# A nanobody against a helical face of ClpS

The binder covered a helical surface of the cyanobacterial Clp protease adapter protein ClpS, where methionines, valines and a proline lay among glutamates and other polar side chains.

Target sequence: MSTQVINKPDTKSNTKRRHDPGYKVLLHNDSYNTMEYVVQVLMETVSLSEPQAVSVMMETHQTGVGLVTTCALEHAEFYCESLKSRGLTSTIEPAE

Starting nanobody: EVQLVESGGGLVQAGGSLRLSCVASGILDSDNPLAWYRQPPGNERDWVATITSETTYYADSVKGRFTVSRDNAKNTLYLQMNSLEPEDTATYYCWDFSRKIWGQGTLVTVSS

Predicted complex (target, then binder):
Amino acid sequence: MSTQVINKPDTKSNTKRRHDPGYKVLLHNDSYNTMEYVVQVLMETVSLSEPQAVSVMMETHQTGVGLVTTCALEHAEFYCESLKSRGLTSTIEPAE
Amino acid sequence: EVQLVESGGGLVQAGGSLRLSCVASGILDSDNPLAWYRQPPGNERDWVATITSETTYYADSVKGRFTVSRDNAKNTLYLQMNSLEPEDTATYYCWDFSRKIWGQGTLVTVSS
């Protein structure tokens, strides 16, 4: 009866040793929502301060995409779905 | 109570320049985003420019011709308008994002 390493420690250990930069929550420009509504939703769903929400809204309007926040995957998924449920267009992507 | 008062509007020929001012009756927080909007005759109010604590933003129709700035010591927001076109004719309003208040407006008329 051989005593052996049963699990796959190196793959999981290697993943755990890497710096995890998190996920970006992105907002995409749309033609439906007013600037005021976008600011309101960002403050209510992501808890941004008003200056932060205005900056995200303005960057989104000017460039087509704005960075809402960077956070752990589970929070990024939650924020993204919450923004979409409020009628905004949002995606997530790895920060690195 | 805080009030915003715009001034500097008037009649100008196309190609000319004007500088608008918006003076707040109370202290403006430097973090407070401020904006200019305009309402052309018979039309809806359109966004023109926004200034935040970090940078400025402009509508495509005014980019390169208009410059928004602020002087916190004077509680004043400015809009420098150069190379004016007849399509810039409108009543110009300042907007305070934090207090959600508008100024009374100042009329700019650009003649051909």
């Amino acid at each position: 009866m051989s005593t052996q390493v049963i699990n796959k420690p190196d793959t999981k250990s290697n993943t755990k040793r890497r710096h995890d930069p998190g996920y970006k929550v992105l907002l995409h420009n749309d033609s439906y929502n007013t600037m005021e509504y976008v600011v309101q939703v960002l403050m209510e769903t992501v808890s941004l301060s008003e200056p932060q929400a205005v900056s995200v809204m303005m960057e989104t309007h000017q460039t087509g995409v704005g960075l809402v926040t960077t956070c752990a995957l589970e929070h990024a998924e939650f924020y993204c779905e919450s923004l979409k449920s409020r009628g905004l267009t949002s995606t997530i992507e790895p920060a690195e | 109570e805080v009030q915003l008062v715009e001034s500097g509007g008037g009649l100008v020929q196309a190609g000319g320049s004007l500088r608008l001012s918006c003076v707040a009756s109370g202290i403006l927080d430097s973090d407070n985003p401020l904006a200019w909007y305009r309402q052309p005759p018979g039309n809806e109010r359109d966004w023109v420019a926004t200034i935040t604590s970090e940078t400025t933003y402009y509508a495509d129709s005014v980019k390169g011709r208009f410059t928004v700035s602020r002087d916190n010591a004077k509680n004043t927001l400015y809009l420098q308008m150069n190379s004016l076109e007849p399509e810039d004719t409108a009543t110009y309003y300042c907007w305070d994002f934090s207090r959600k208040i508008w100024g009374q407006g100042t009329l700019v008329t650009v003649s051909s």

Residues are numbered sequentially along each chain, without an antibody numbering scheme. Nothing here was made or assayed, and every structure and binding effect is a prediction.

At the start, the nanobody's P33 in CDR1 rested on the target's P51 and V54, and its framework W47 lay against M35, M58 and H61. In CDR2, T50 touched target M58, while Y57 covered M58, E59 and Q62 and hydrogen-bonded to E59. The backbone of binder Y58 bonded to target Q62. In CDR3, F97 met the target's V54 and M57, and S98 hydrogen-bonded to its E50. Each mutant carried one swap and was compared with the template, the best design up to that point.

## CDR3 and the surface around target E50

The first mutant, F to Y at position 97, scored below the template. The tyrosine kept the target's V54 but traded M57 for E50. Its hydroxyl may have drawn the ring toward the polar glutamate and away from the greasy methionine.

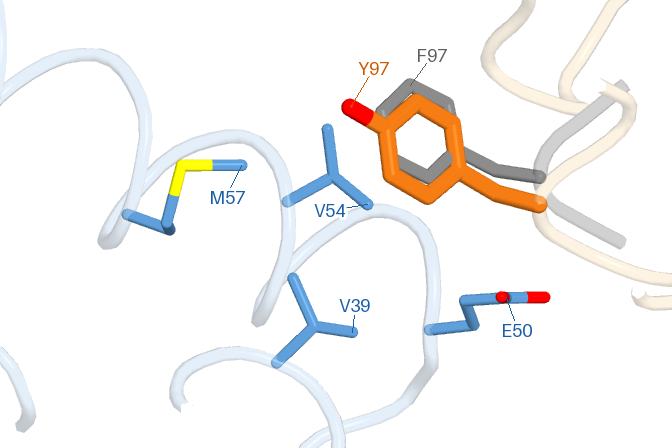
F to Y at position 97, with the old side chain in gray, the new one in orange, and target V39, E50, V54 and M57 in blue. In every panel, a dashed line is a polar contact in that particular model; only those that persist from model to model count as bonds in the text.

Swapping F to L at position 97 brought a large predicted loss, and no reliable binding arrangement emerged. Leucine is hydrophobic too, but it probably lacked the reach and flat face with which phenylalanine spanned target V54 and M57.

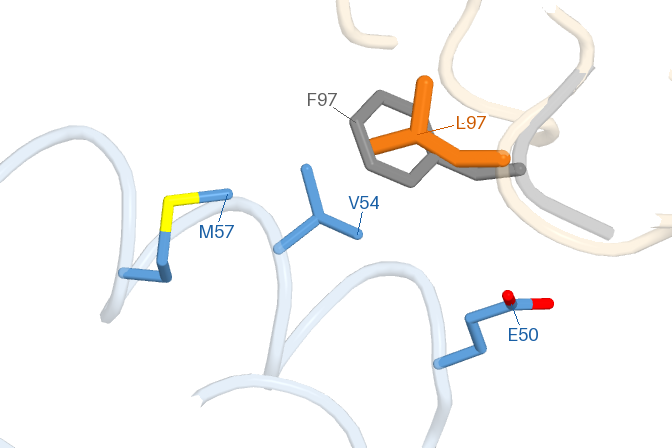
F to L at position 97, overlaid on the template's pose, with target E50, V54 and M57.

With S to D at position 98, predicted affinity was much lower. The serine's hydrogen bond to target E50 gave way to a complex that could not be modelled with confidence, plausibly because the two carboxylates repelled each other.

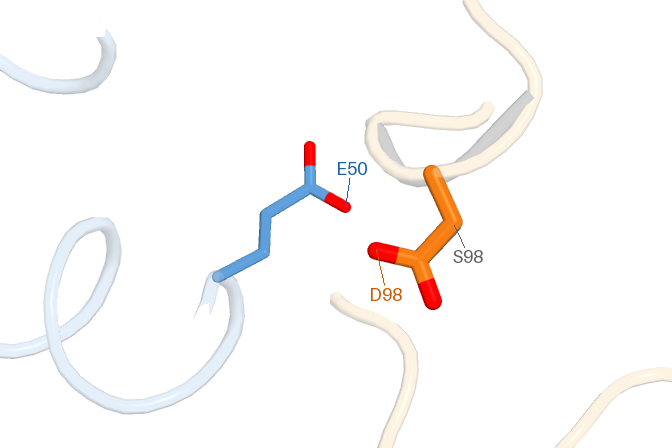
S to D at position 98, overlaid on the template's pose, beside target E50.

S to R at position 98 gave a predicted gain. Where serine had offered a hydrogen bond, arginine lay against target E50 and formed a salt bridge with it. Together with the aspartate result, this suggested that the site rewarded a complementary charge. The R98 mutant became the template.

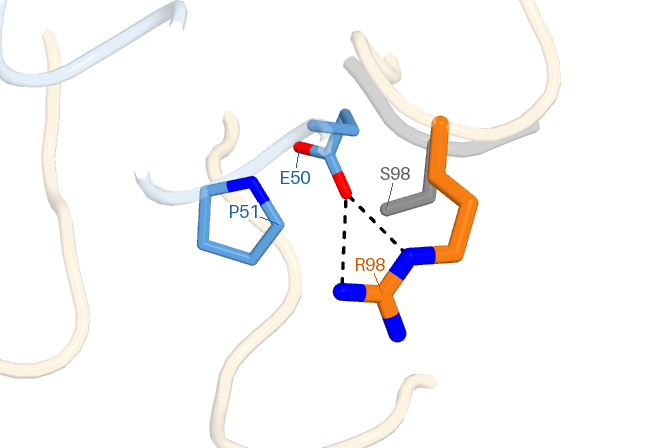
S to R at position 98, with target E50 and P51.

The modelled interface deteriorated sharply with R to Y at position 98, and the nanobody had no dependable placement. Tyrosine can donate a hydrogen bond, but its neutral, rigid ring could not reproduce the salt bridge to target E50.

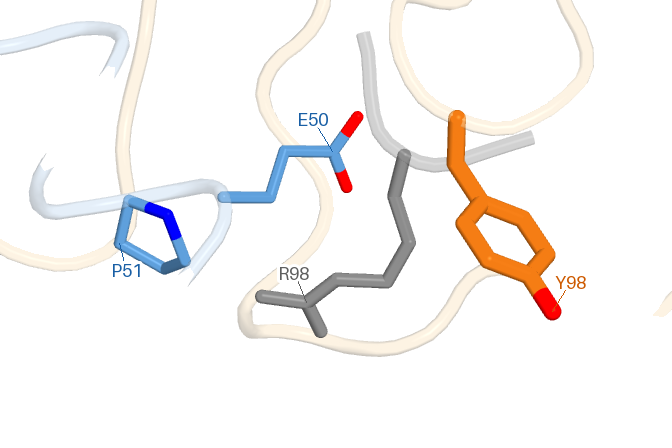
R to Y at position 98, with target E50 and P51.

## CDR1 and CDR3 over target E50, P51 and V54

P to L at position 33 scored far below the template. The CDR1 proline had by now been resting on target E50 as well as P51 and V54, whereas the leucine mutant found no convincing fit. Proline is compact and restrains the backbone, and either property might have been missed.

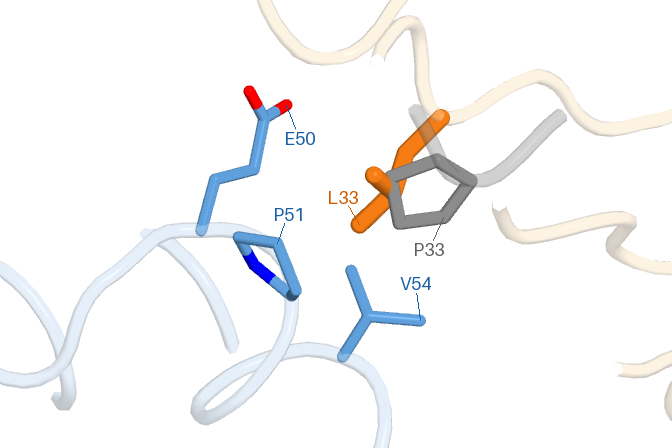
P to L at position 33, with target E50, P51 and V54.

Back in CDR3, R to Q at position 98 produced a large predicted loss and left the binding mode uncertain. Glutamine is flexible and polar, but shorter than arginine and uncharged, which again pointed to the value of the ion pair with target E50.

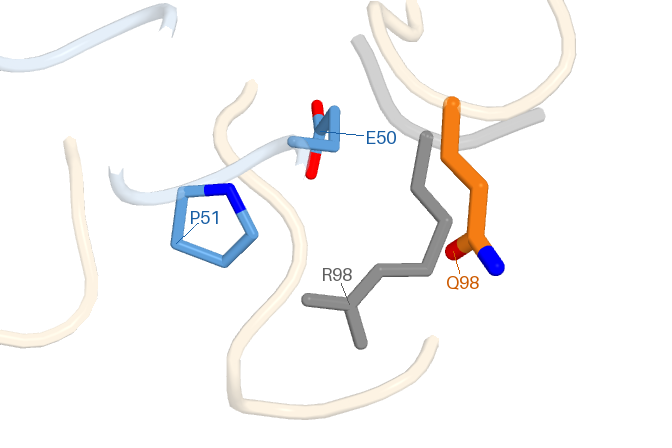
R to Q at position 98, with target E50 and P51.

F to L at position 97, repeated with R98 present, again left predicted affinity much lower. In this template the phenylalanine reached target V39 along with V54 and M57, but the leucine mutant could not be placed reliably. The neighbouring arginine apparently could not make up for the missing ring.

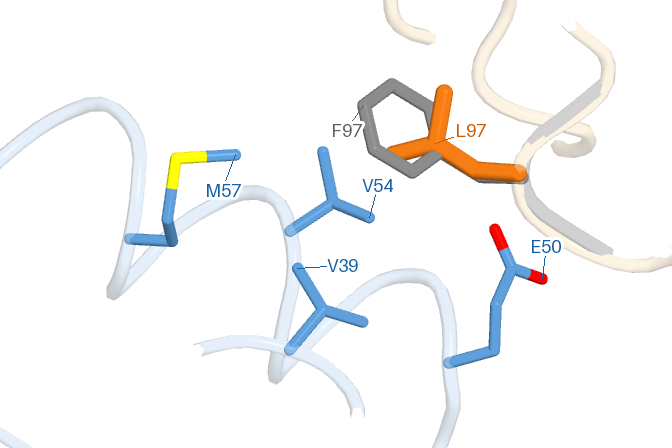
F to L at position 97, overlaid on the R98 template's pose, with target V39, E50, V54 and M57.

The modelled interface improved with F to W at position 97. The indole kept target V39, V54 and M57 and extended to M35 and E36. Binder W95 lost its contact with E36, and R98 stopped packing against E50, although its salt bridge remained. A broader, mostly nonpolar ring seemed to suit this patch well enough to outweigh those losses, and W97 was carried forward.

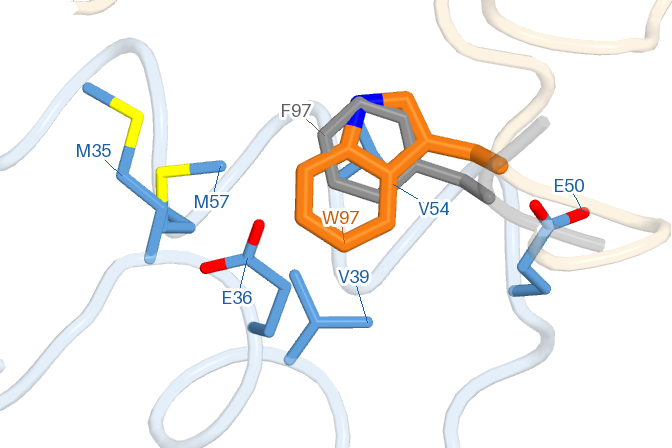
F to W at position 97, with target M35, E36, V39, E50, V54 and M57.

## CDR2 along the helix from target P51 to Q62

Y to W at position 57 scored about level with the template. Tryptophan held on to target M58 and Q62 and picked up S55, but gave up E59 and the hydrogen bond to it. Elsewhere, binder W95 regained E36. These changes appeared to balance, and Y57 stayed.

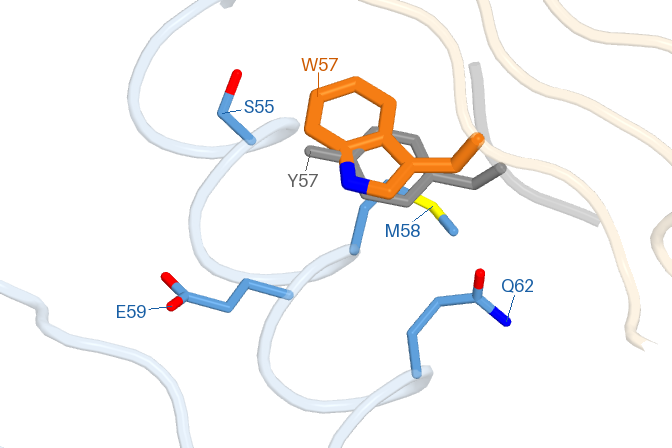
Y to W at position 57, with target S55, M58, E59 and Q62.

For Y to R at position 57, the predicted loss was large, and no trustworthy complex was obtained. Arginine might have paired with target E59, but a flexible charged chain was probably a poor substitute for a ring lying across M58 and Q62. A nearby glutamate was not enough to make arginine useful.

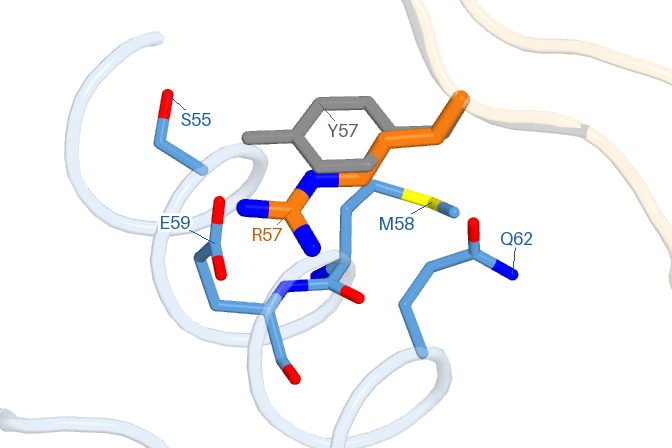
Y to R at position 57, overlaid on the template's pose, with target S55, M58, E59 and Q62.

Predicted affinity was higher after swapping T to V at position 52. Threonine had only grazed target V54 and S55, whereas valine settled against P51 and V54, and binder D31 also came into contact with P51. The swap put a methyl in place of a hydroxyl at nearly constant size, which likely suited these nonpolar neighbours. V52 joined W97 and R98 in the template.

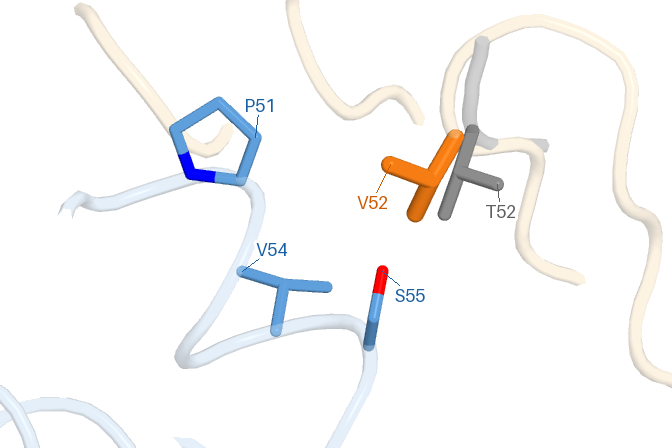
T to V at position 52, with target P51, V54 and S55.

The mutant with Y to M at position 57 scored far below that template. Methionine still touched target M58 and Q62 but lost E59 entirely. Tryptophan had given up E59 with no net penalty, so the missing aromatic face was the likelier cause.

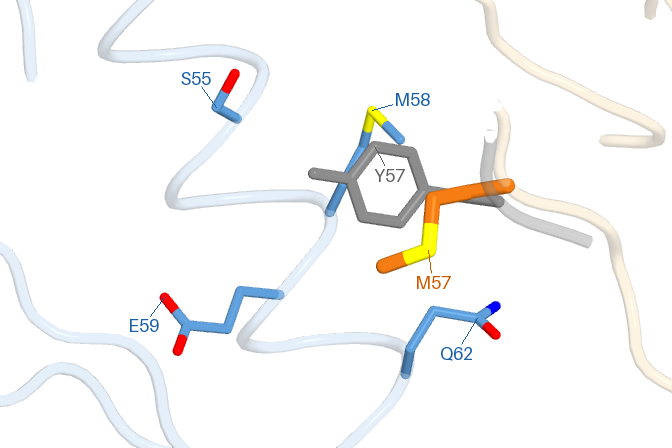
Y to M at position 57, with target S55, M58, E59 and Q62.

## CDR1 and CDR2 on the same helix

P to N at position 33 made the modelled interface deteriorate severely. Asparagine touched and hydrogen-bonded to target E50 but let go of P51 and V54. Binder D31 also left P51, and R98 lost a backbone hydrogen bond that it made to E50 in the template. Binder Y37 gained a hydrogen bond to target E36, W95 met E36, and W97 met E50, yet these additions apparently could not replace the fit around the proline.

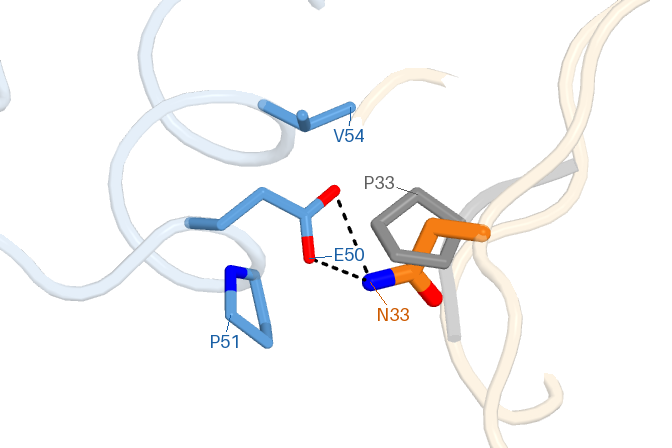
P to N at position 33, with target E50, P51 and V54.

A large predicted loss followed Y to E at position 57, with no well-defined position for the nanobody. The swap removed the ring from target M58 and Q62 and put a negative charge near E59, and both changes probably hurt.

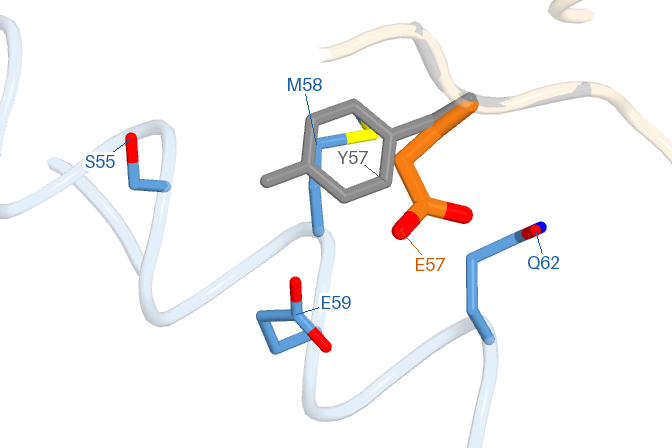
Y to E at position 57, overlaid on the template's pose, with target S55, M58, E59 and Q62.

Y to F at position 57 left predicted affinity essentially unchanged. Phenylalanine covered target M58, E59 and Q62 and added S55, without the hydrogen bond to E59, while binder P33 slipped off P51. Across the series, the ring seemed to matter much more than the hydroxyl. The template kept its tyrosine.

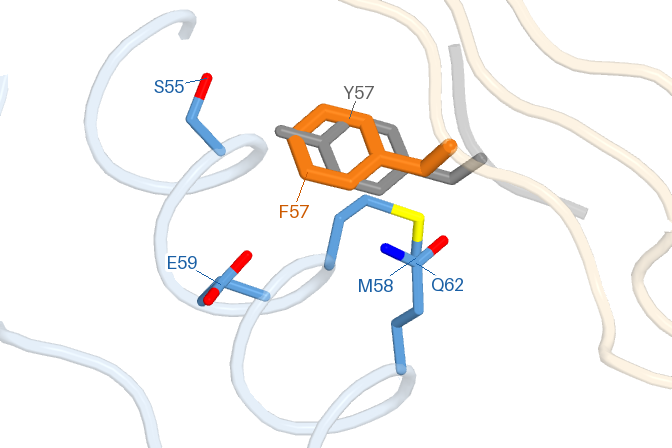
Y to F at position 57, with target S55, M58, E59 and Q62.

With P to I at position 33, the mutant scored far below the template. Isoleucine touched target E50, P51 and V54 just as proline had, so its own contacts did not explain the result. The loss of binder D31's contact with P51 and of R98's backbone bond to E50 hinted that proline helped hold the surrounding loops in place.

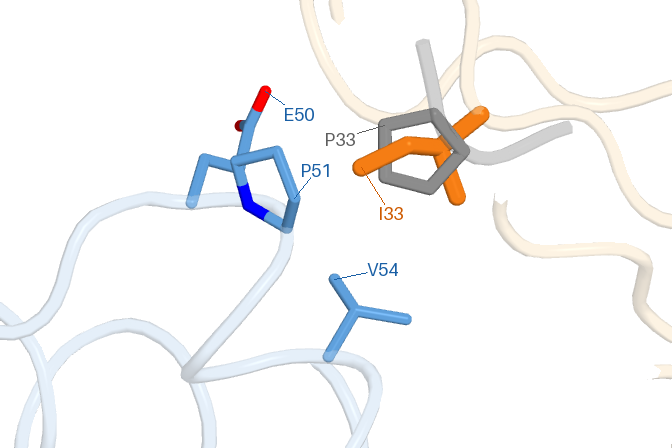
P to I at position 33, with target E50, P51 and V54.

Predicted affinity was also much lower for P to R at position 33. Arginine found no lasting partner on the target, and the nanobody shifted. Binder D31 and V52 both came off target P51, and R98 lost its salt bridge to E50. A long charged chain seemed unable to take over the proline's close-fitting role.

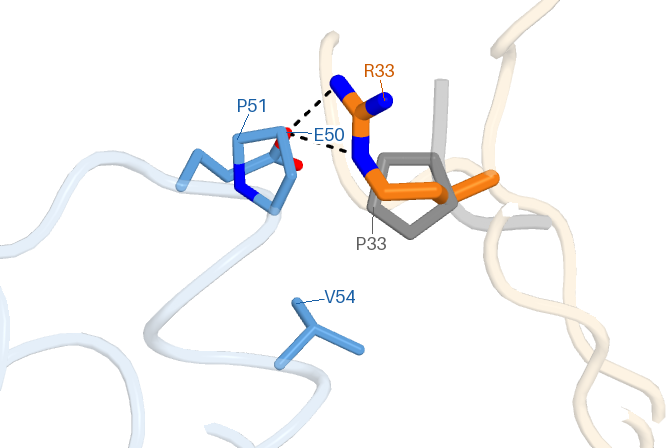
P to R at position 33, with target E50, P51 and V54.

V to F at position 52 gave a large predicted loss. Valine had fitted against target P51 and V54, but the phenylalanine mutant yielded no credible complex. Since both residues are hydrophobic, the likely problem was too much bulk for the space.

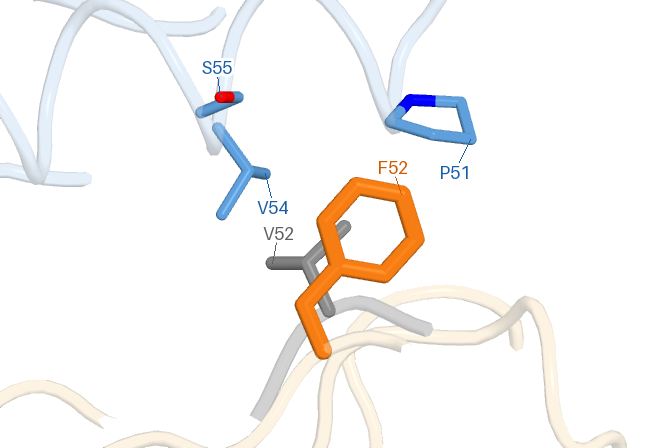
V to F at position 52, with target P51, V54 and S55.

## The whole interface

The best design combined T to V at position 52, F to W at position 97 and S to R at position 98. It scored far above the starting nanobody, and its interface was modelled with confidence.

Final nanobody: EVQLVESGGGLVQAGGSLRLSCVASGILDSDNPLAWYRQPPGNERDWVATIVSETTYYADSVKGRFTVSRDNAKNTLYLQMNSLEPEDTATYYCWDWRRKIWGQGTLVTVSS

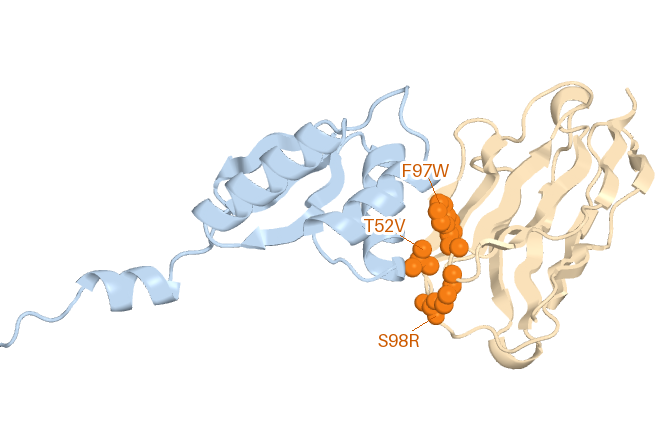
The final complex, with the target in pale blue, the nanobody in pale orange, and the side chains that differ from the start as orange spheres.

The predictions favored a broad aromatic at binder position 97, best of all tryptophan, spanning target M35, E36, V39, V54 and M57, with arginine at 98 pairing with E50. Over target P51 and V54 they favored compact nonpolar side chains, proline at binder position 33 and valine at 52. Position 57 needed an aromatic ring across target M58 and Q62, and tyrosine, phenylalanine and tryptophan served about equally. Binder D31, W47, T50 and the backbone of Y58 completed the interface but were never varied.

The predictions argued against acidic side chains facing the target's E50 or E59, against giving up the charge at binder position 98 or the rings at 57 and 97, and against a hydroxyl on the ring at 97. They also disfavored a bulky ring at 52 and every replacement tried for the proline at 33.